Interviewer: The target is a glutathione-dependent dehydroascorbate reductase from flowering plants, and the binder is an 80-residue minibinder.

Target sequence: MEDLKLHGFWYSPFTMRVVWTLKLKGLAYENIEEDRYNKSPQLLEYNPVHKKTPVLVHGGKPICESMIIVQYIDELWPQNPLVPHDPYDRAQARFWVAYSEQLVPALPALLQSTSAEEKEKAVQKAWENFKVLEDHWFADKRKFFGGDKINIADIAIGSLFAFFVTIEDIKQVKVLVAERFPLLHLWFDNFKNAPVIKESFPDRD

Starting design: QKISSFYLNFLEWVIRKLLPKNDAEEAIEKLRKKVAKGNYDEIRELIDKAYNYYFGDDDDDDDDDEYLSEILELIEKVAQ

Folding the sequences together gives this model.
């Protein structure tokens, strides 16, 4: 046993990034479900700065921040790499990982919206970033950002889109609109149906 | 208008987390019966409130107690 413990939240996009990575690597781990409103003493000790999940504990040593954890796992288990080997490709993947942070504010904005006006504002904000992805992400019409295989950019952004679609169902709004963002929509269909990803993807049916 | 099993599984998880075992299983059985009948309005409201409670902004502790009270009231309505 690799002595891997994952502190996470079942429905968190950031926890999902780590879960997908562990499963893509075929790694066994112990899942430690945290309660957002009753966080364990271990979680607070392991991540005193942000007091947030996910936290991967490897041999008693905590690693914090979802995309830092993903890259840590990829470095230690380099088989089927998620981080591109070519320095330019790696820089591009990391750029889109960093860009994914621009998508994050739309999630709580949509989830907390109650009026039609609030929902419209939140959707418009999400669409500003969706347009950037539509215009610049898919220039080569690749199946994934990583080409034929998923890389860290797919993981970072795919987790957020899983949640945008979840919120669509809850709030009865359309956010990822195929007519408006056809390439992004196609990419997400490919991502959510990828073998290991679909097995851990939220069941919509 | 059908509700995905994902959200129903989420609600069952929430109900089991917030209610004693016997009360939770009784509420879940009644939830499933309402789903089978196509009565989704109260269920969607419960999903909305519960999802926001567990995945919303955590900055305001005072609202958490009132929010939890609303969730428990909605569970009771669904379990009618």

How does the binder sit?

Designer: Mainly on its first and third helices. The first lies against the target's Trp10, Tyr11, Thr166 and Pro202. The third meets target Leu111, Phe163 and Ile170, and reaches the loop carrying Arg36 and Tyr37. All structures and binding effects here are computed, not measured.

Interviewer: What does aspartate 58 to glutamate do?

Designer: This binder loop residue only grazes target Arg36. Predicted affinity is essentially unchanged, so the starting design remains the incumbent, the best so far. Glu58 packs against Arg36 and forms a salt bridge with target Lys39, apparently to little benefit.

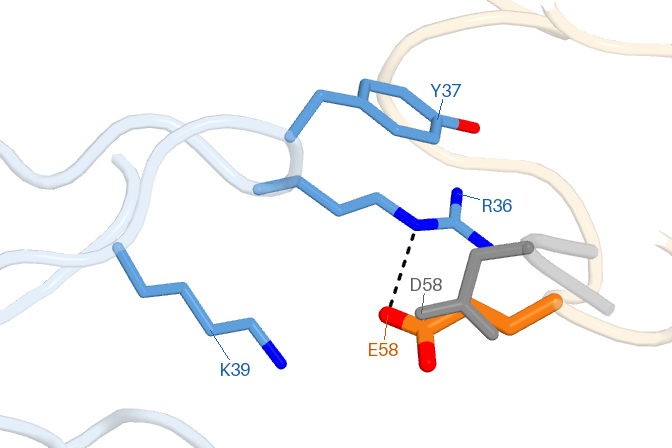
Aspartate 58 to glutamate near target Arg36, Tyr37 and Lys39, with the old side chain gray, the new one orange and target residues blue. Each close-up shows one of several predicted models, with close polar atoms joined by dashes; the text counts only contacts that most of the models share.

Interviewer: And phenylalanine 10 to methionine, in the first helix?

Designer: The ring rests on target Tyr11. Predicted affinity falls, and the substitution is dropped. Methionine has no reliable placement, but a flexible chain may replace a flat aromatic face poorly.

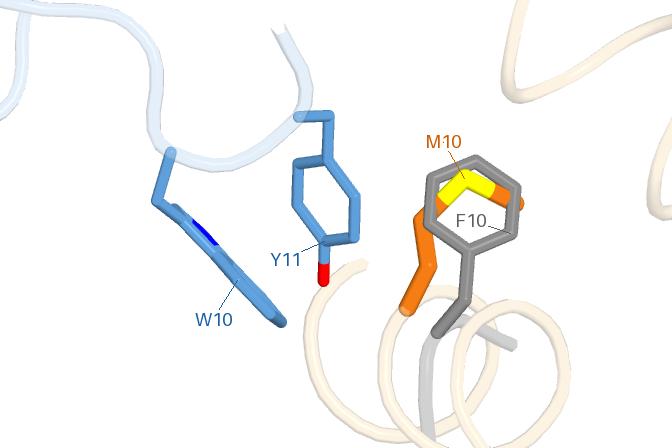
Phenylalanine 10 to methionine beside target Trp10 and Tyr11.

Interviewer: Suppose asparagine 9 to threonine, phenylalanine 10 to valine and phenylalanine 55 to methionine come together?

Designer: Asn9 brushes target Trp10, Phe10 meets Tyr11, and third-helix Phe55 lies against target Tyr11, Ser12 and Leu111. The calculation disfavors the set. The pose is uncertain, and although losing aromatic packing is a plausible cause, no single substitution can be blamed.

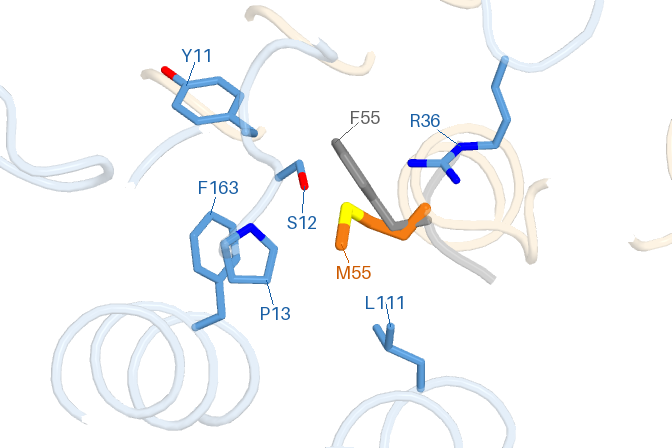
Phenylalanine 55 to methionine among target Tyr11, Ser12, Pro13, Arg36, Leu111 and Phe163.

Interviewer: How about phenylalanine 10 to isoleucine, at that same Tyr11 contact?

Designer: Predicted affinity decreases, with no dependable geometry. Methionine, valine and isoleucine all appear in losing designs, suggesting that this position needs the ring as well as hydrophobicity.

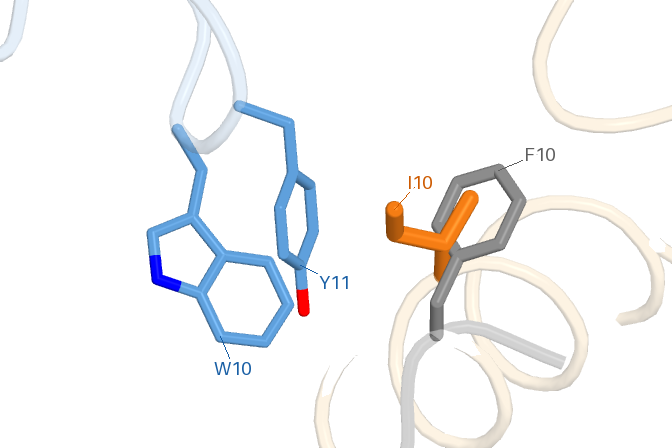
Phenylalanine 10 to isoleucine beside target Trp10 and Tyr11.

Interviewer: What comes of tyrosine 7 to glutamate?

Designer: Tyr7, in the first helix, packs against target Thr166, Asp169 and Ile170, hydrogen bonding to Asp169 and the Thr166 backbone. Predicted affinity holds about level, and the incumbent stays. Glutamate's position is unresolved, but the ring seems less necessary than its contacts imply.

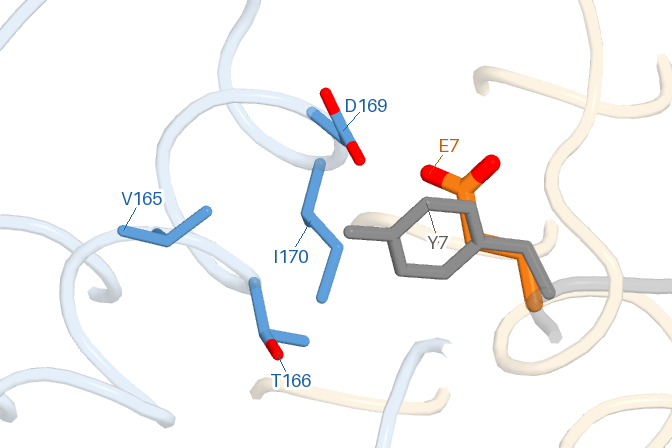
Tyrosine 7 to glutamate near target Val165, Thr166, Asp169 and Ile170.

Interviewer: And tyrosine 51 to histidine?

Designer: From the third helix, Tyr51 covers target Leu111, Phe163, Thr166 and Ile170. The substitution is disfavored by the calculation. No trustworthy pose emerges, though a smaller, more polar ring probably suits this largely hydrophobic patch less well.

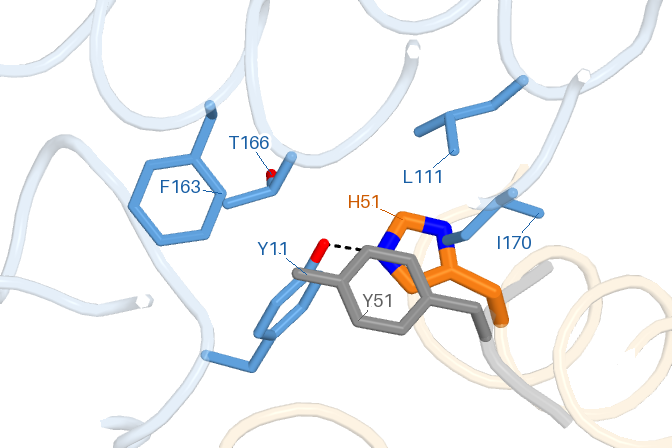
Tyrosine 51 to histidine among target Tyr11, Leu111, Phe163, Thr166 and Ile170.

Interviewer: What about phenylalanine 6 to alanine?

Designer: This first-helix ring touches target Tyr11 and Pro202. Predicted affinity falls. The arrangement is unclear, but a methyl group presumably cannot fill the ring's space.

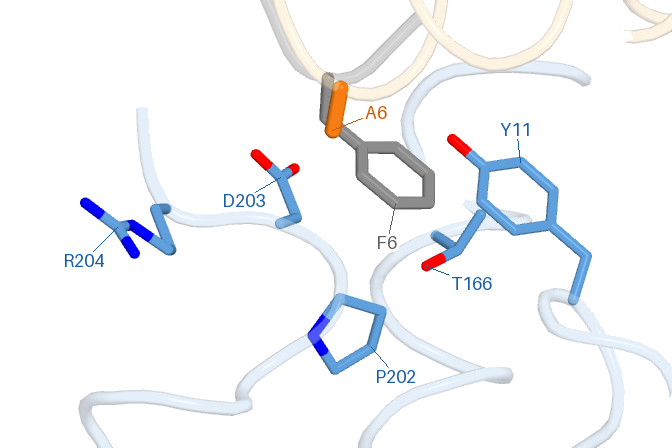
Phenylalanine 6 to alanine near target Tyr11, Thr166 and Pro202 to Arg204.

Interviewer: And phenylalanine 6 to methionine, against the same residues?

Designer: Predicted affinity decreases here too, again without a settled pose. Methionine keeps much of the bulk, so ring shape may matter. The starting design is still the incumbent.

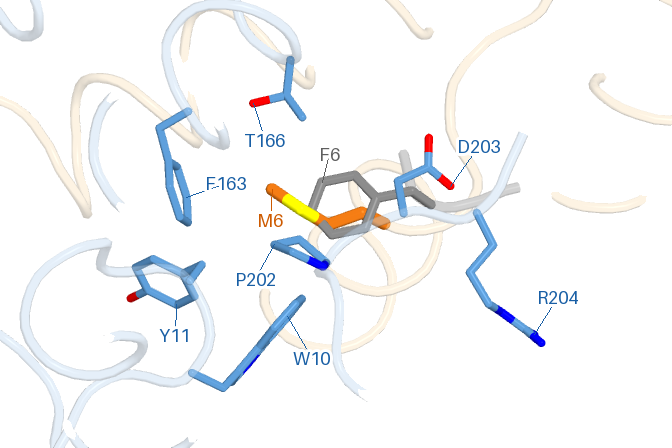
Phenylalanine 6 to methionine near target Trp10, Tyr11, Phe163, Thr166 and Pro202.

Interviewer: Take serine 4 to arginine, arginine 44 to leucine and tyrosine 54 to arginine together.

Designer: Ser4, in a loop, skims target Asp203 to Asp205. In the third helix, Arg44 hydrogen bonds to the backbone of target Asp169, and Tyr54 uses its own backbone to bond with target Arg36. The calculation disfavors the combination. With no credible pose, the cause stays open.

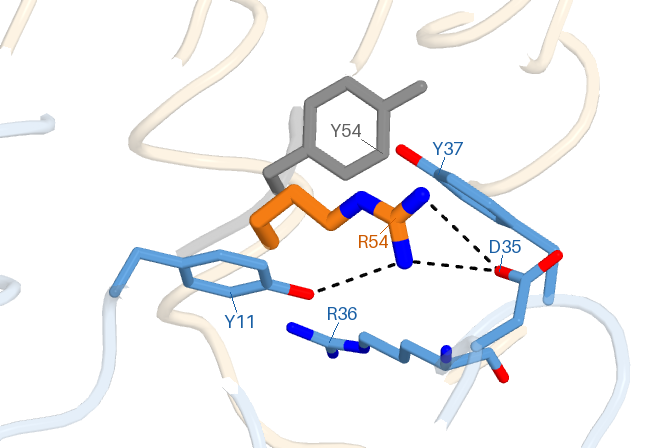
Tyrosine 54 to arginine near target Tyr11, Asp35, Arg36 and Tyr37.

Interviewer: What does asparagine 9 to tyrosine do?

Designer: Asn9, on the first helix, hardly reaches target Trp10. Predicted affinity barely moves, and the substitution is not kept. Tyr9 does pack on Trp10, but that contact seems to add little.

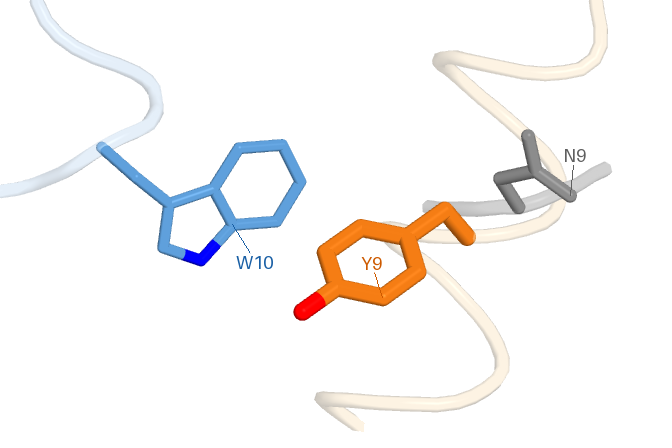
Asparagine 9 to tyrosine beside target Trp10.

Interviewer: And glycine 56 to valine?

Designer: Gly56, late in the third helix, offers a backbone hydrogen bond to target Arg36. Predicted affinity rises, making this the new incumbent. Val56 keeps that bond and packs against target Pro108, Leu111 and Gln112, probably covering surface that glycine leaves bare. Elsewhere, binder Phe6 gains contact with target Phe163, while binder Tyr7 loses its bond to Asp169.

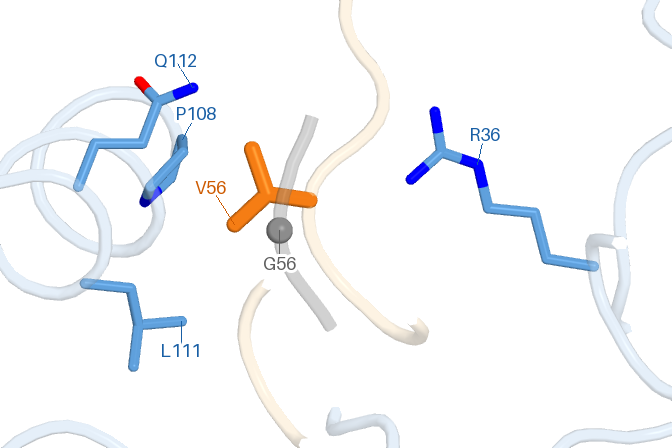
Glycine 56 to valine near target Arg36, Pro108, Leu111 and Gln112.

Interviewer: On that background, what about tyrosine 7 to asparagine?

Designer: Tyr7 now hydrogen bonds to target Thr166 and packs against it and Ile170. Predicted affinity increases sharply, and Asn7 joins Val56 in the incumbent. It hydrogen bonds to target Asp169 and the Thr166 backbone while still touching Ile170. Binder Ser4 also gains a bond to Asp169. A short, neutral amide may fit these partners better than a bulky ring, whereas glutamate would put like charge beside Asp169.

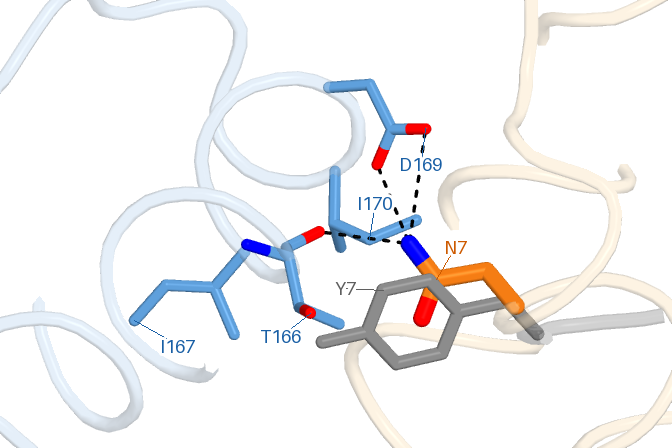
Tyrosine 7 to asparagine near target Thr166, Ile167, Asp169 and Ile170.

Interviewer: How do phenylalanine 6 to tyrosine, asparagine 52 to isoleucine and aspartate 64 to valine fare together?

Designer: Phe6 now contacts target Trp10, Tyr11, Thr166 and Pro202. Third-helix Asn52 packs on target Leu111 and bonds to its backbone, and fourth-helix Asp64 rests on target Tyr37. Predicted affinity falls, so the incumbent stands. Tyr6 loses Tyr11, Ile52 keeps the packing without the hydrogen bond, and Val64 stays on Tyr37. Either loss could contribute.

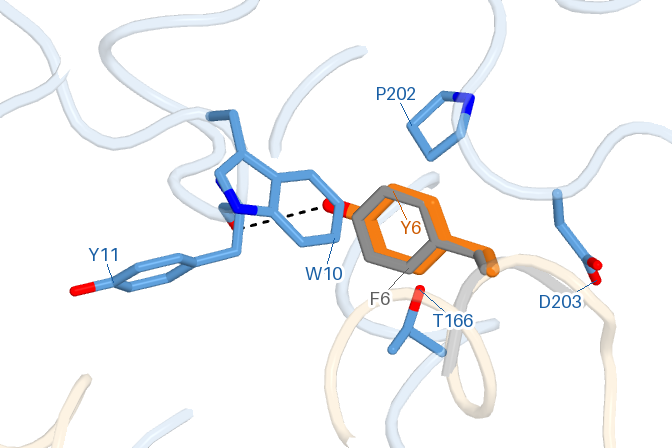
Phenylalanine 6 to tyrosine near target Trp10, Tyr11, Thr166, Pro202 and Asp203.

Interviewer: And phenylalanine 6 to tyrosine alone?

Designer: Starting from the same contacts, it is disfavored by the calculation. Tyr6 retains target Trp10, Thr166 and Pro202 but again loses Tyr11. In this background, the added hydroxyl may shift the ring without earning anything back.

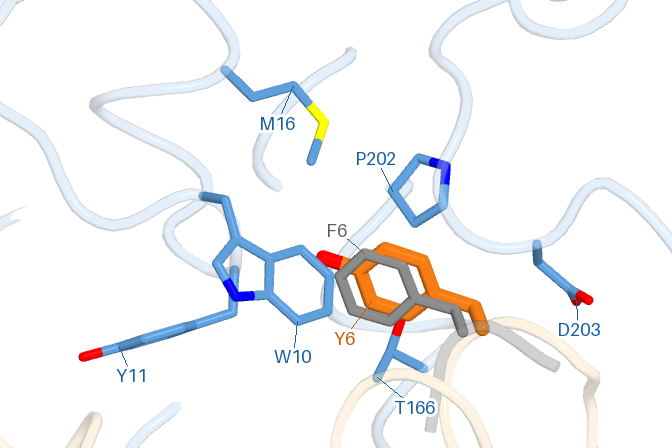
Phenylalanine 6 to tyrosine near target Trp10, Tyr11, Met16, Thr166, Pro202 and Asp203.

Interviewer: What of serine 5 to arginine?

Designer: Ser5, early in the first helix, has no lasting target contact. Predicted affinity is about the same, and serine stays. Arg5 lies against target Asp205, and binder Asp64 gains a salt bridge with target Arg36, yet neither brings a clear advantage.

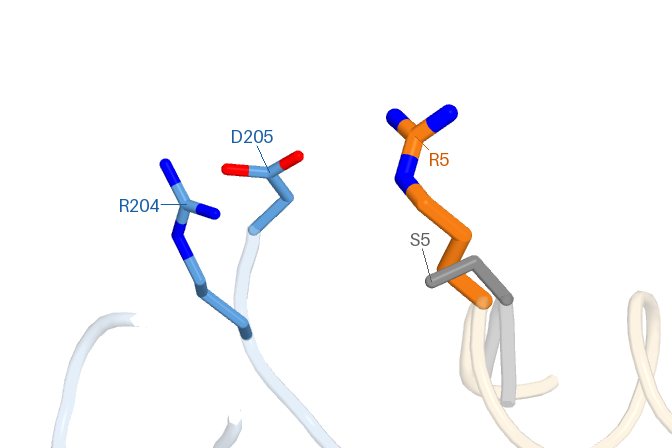
Serine 5 to arginine beside target Arg204 and Asp205.

Interviewer: Consider phenylalanine 6 to tyrosine with tryptophan 13 to phenylalanine and aspartate 48 to valine.

Designer: Phe6 sits as before, and first-helix Trp13 lies on target Trp10 and Tyr11. Third-helix Asp48 touches target Ile170 and forms a salt bridge with Lys171. Predicted affinity decreases, and the set is dropped. Tyr6 loses Tyr11, Phe13 keeps its packing and adds target Glu33, and Val48 holds only Ile170. Binder Val56 also slips off Leu111 and Gln112. The blame cannot be divided among them.

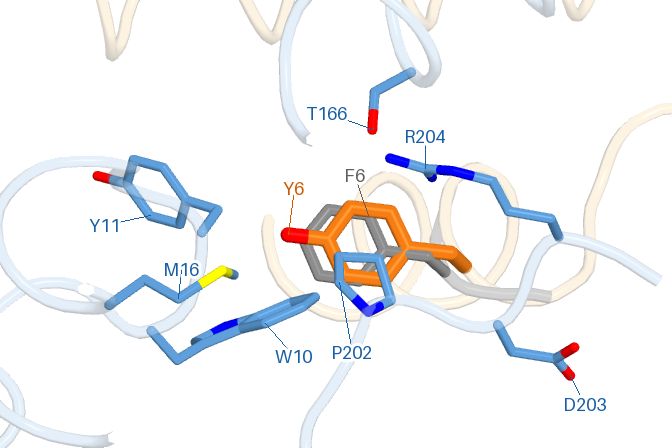
Phenylalanine 6 to tyrosine near target Trp10, Tyr11, Met16, Thr166 and Pro202 to Arg204.

Interviewer: And phenylalanine 6 to tyrosine with asparagine 9 to arginine and aspartate 48 to valine?

Designer: Phe6 and Asp48 start with those same contacts, while Asn9 just brushes target Trp10. The calculation favors this set, and it becomes the incumbent. Arg9 forms a salt bridge with target Asp203, Tyr6 adds a backbone-to-backbone hydrogen bond with Asp203, and Val48 packs on Ile170 and Lys171. Binder Lys2, Ser4 and Ser5 gain contacts with target Arg204. Securing that loop may offset the cost of tyrosine, but arginine is never tested alone, so the credit belongs to the combination.

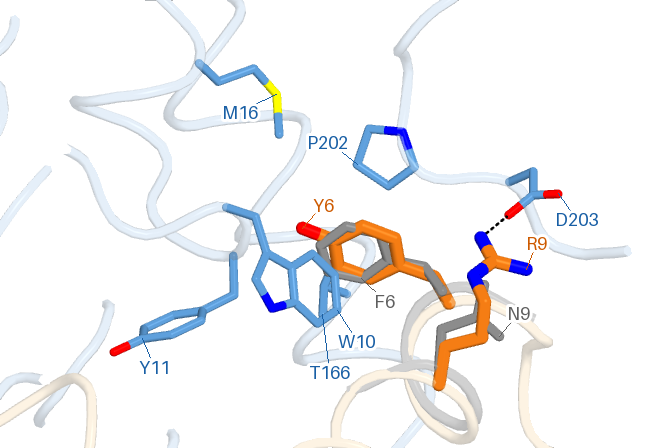
Phenylalanine 6 to tyrosine and asparagine 9 to arginine near target Trp10, Tyr11, Met16, Thr166, Pro202 and Asp203.

Interviewer: Which design is best overall?

Designer: The one from that step, carrying Tyr6, Asn7, Arg9, Val48 and Val56. Its predicted affinity is far above the start's, and its interface is modelled with confidence.

Final design: QKISSYNLRFLEWVIRKLLPKNDAEEAIEKLRKKVAKGNYDEIRELIVKAYNYYFVDDDDDDDDDEYLSEILELIEKVAQ

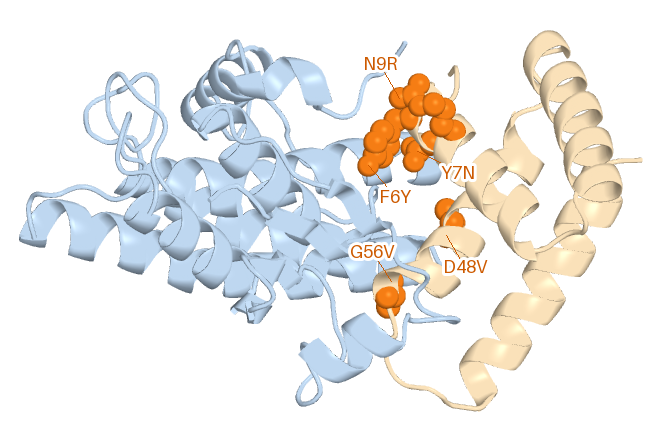
The final complex, with the target pale blue, the binder pale orange and side chains that differ from the start as orange spheres.

Interviewer: What does this target want from a binder?

Designer: The predictions favor aromatic rings at binder positions 6 and 10, around target Trp10, Tyr11 and Pro202, and tyrosine at 51 over the Leu111, Phe163 and Ile170 patch. Binder Trp13 and Phe55 also pack in the final model, though neither is changed alone. Position 7 does best with a short, neutral hydrogen bonder for target Thr166 and Asp169, and position 56 with a compact hydrophobic side chain near target Pro108. Arginine at 9, facing target Asp203, is favored as a package with Tyr6 and Val48.

The calculations argue against nonaromatic replacements at 6 or 10, histidine at 51, and tyrosine at 6 on its own. Extra contacts from Glu58, Tyr9 or Arg5 leave predicted affinity much as it is.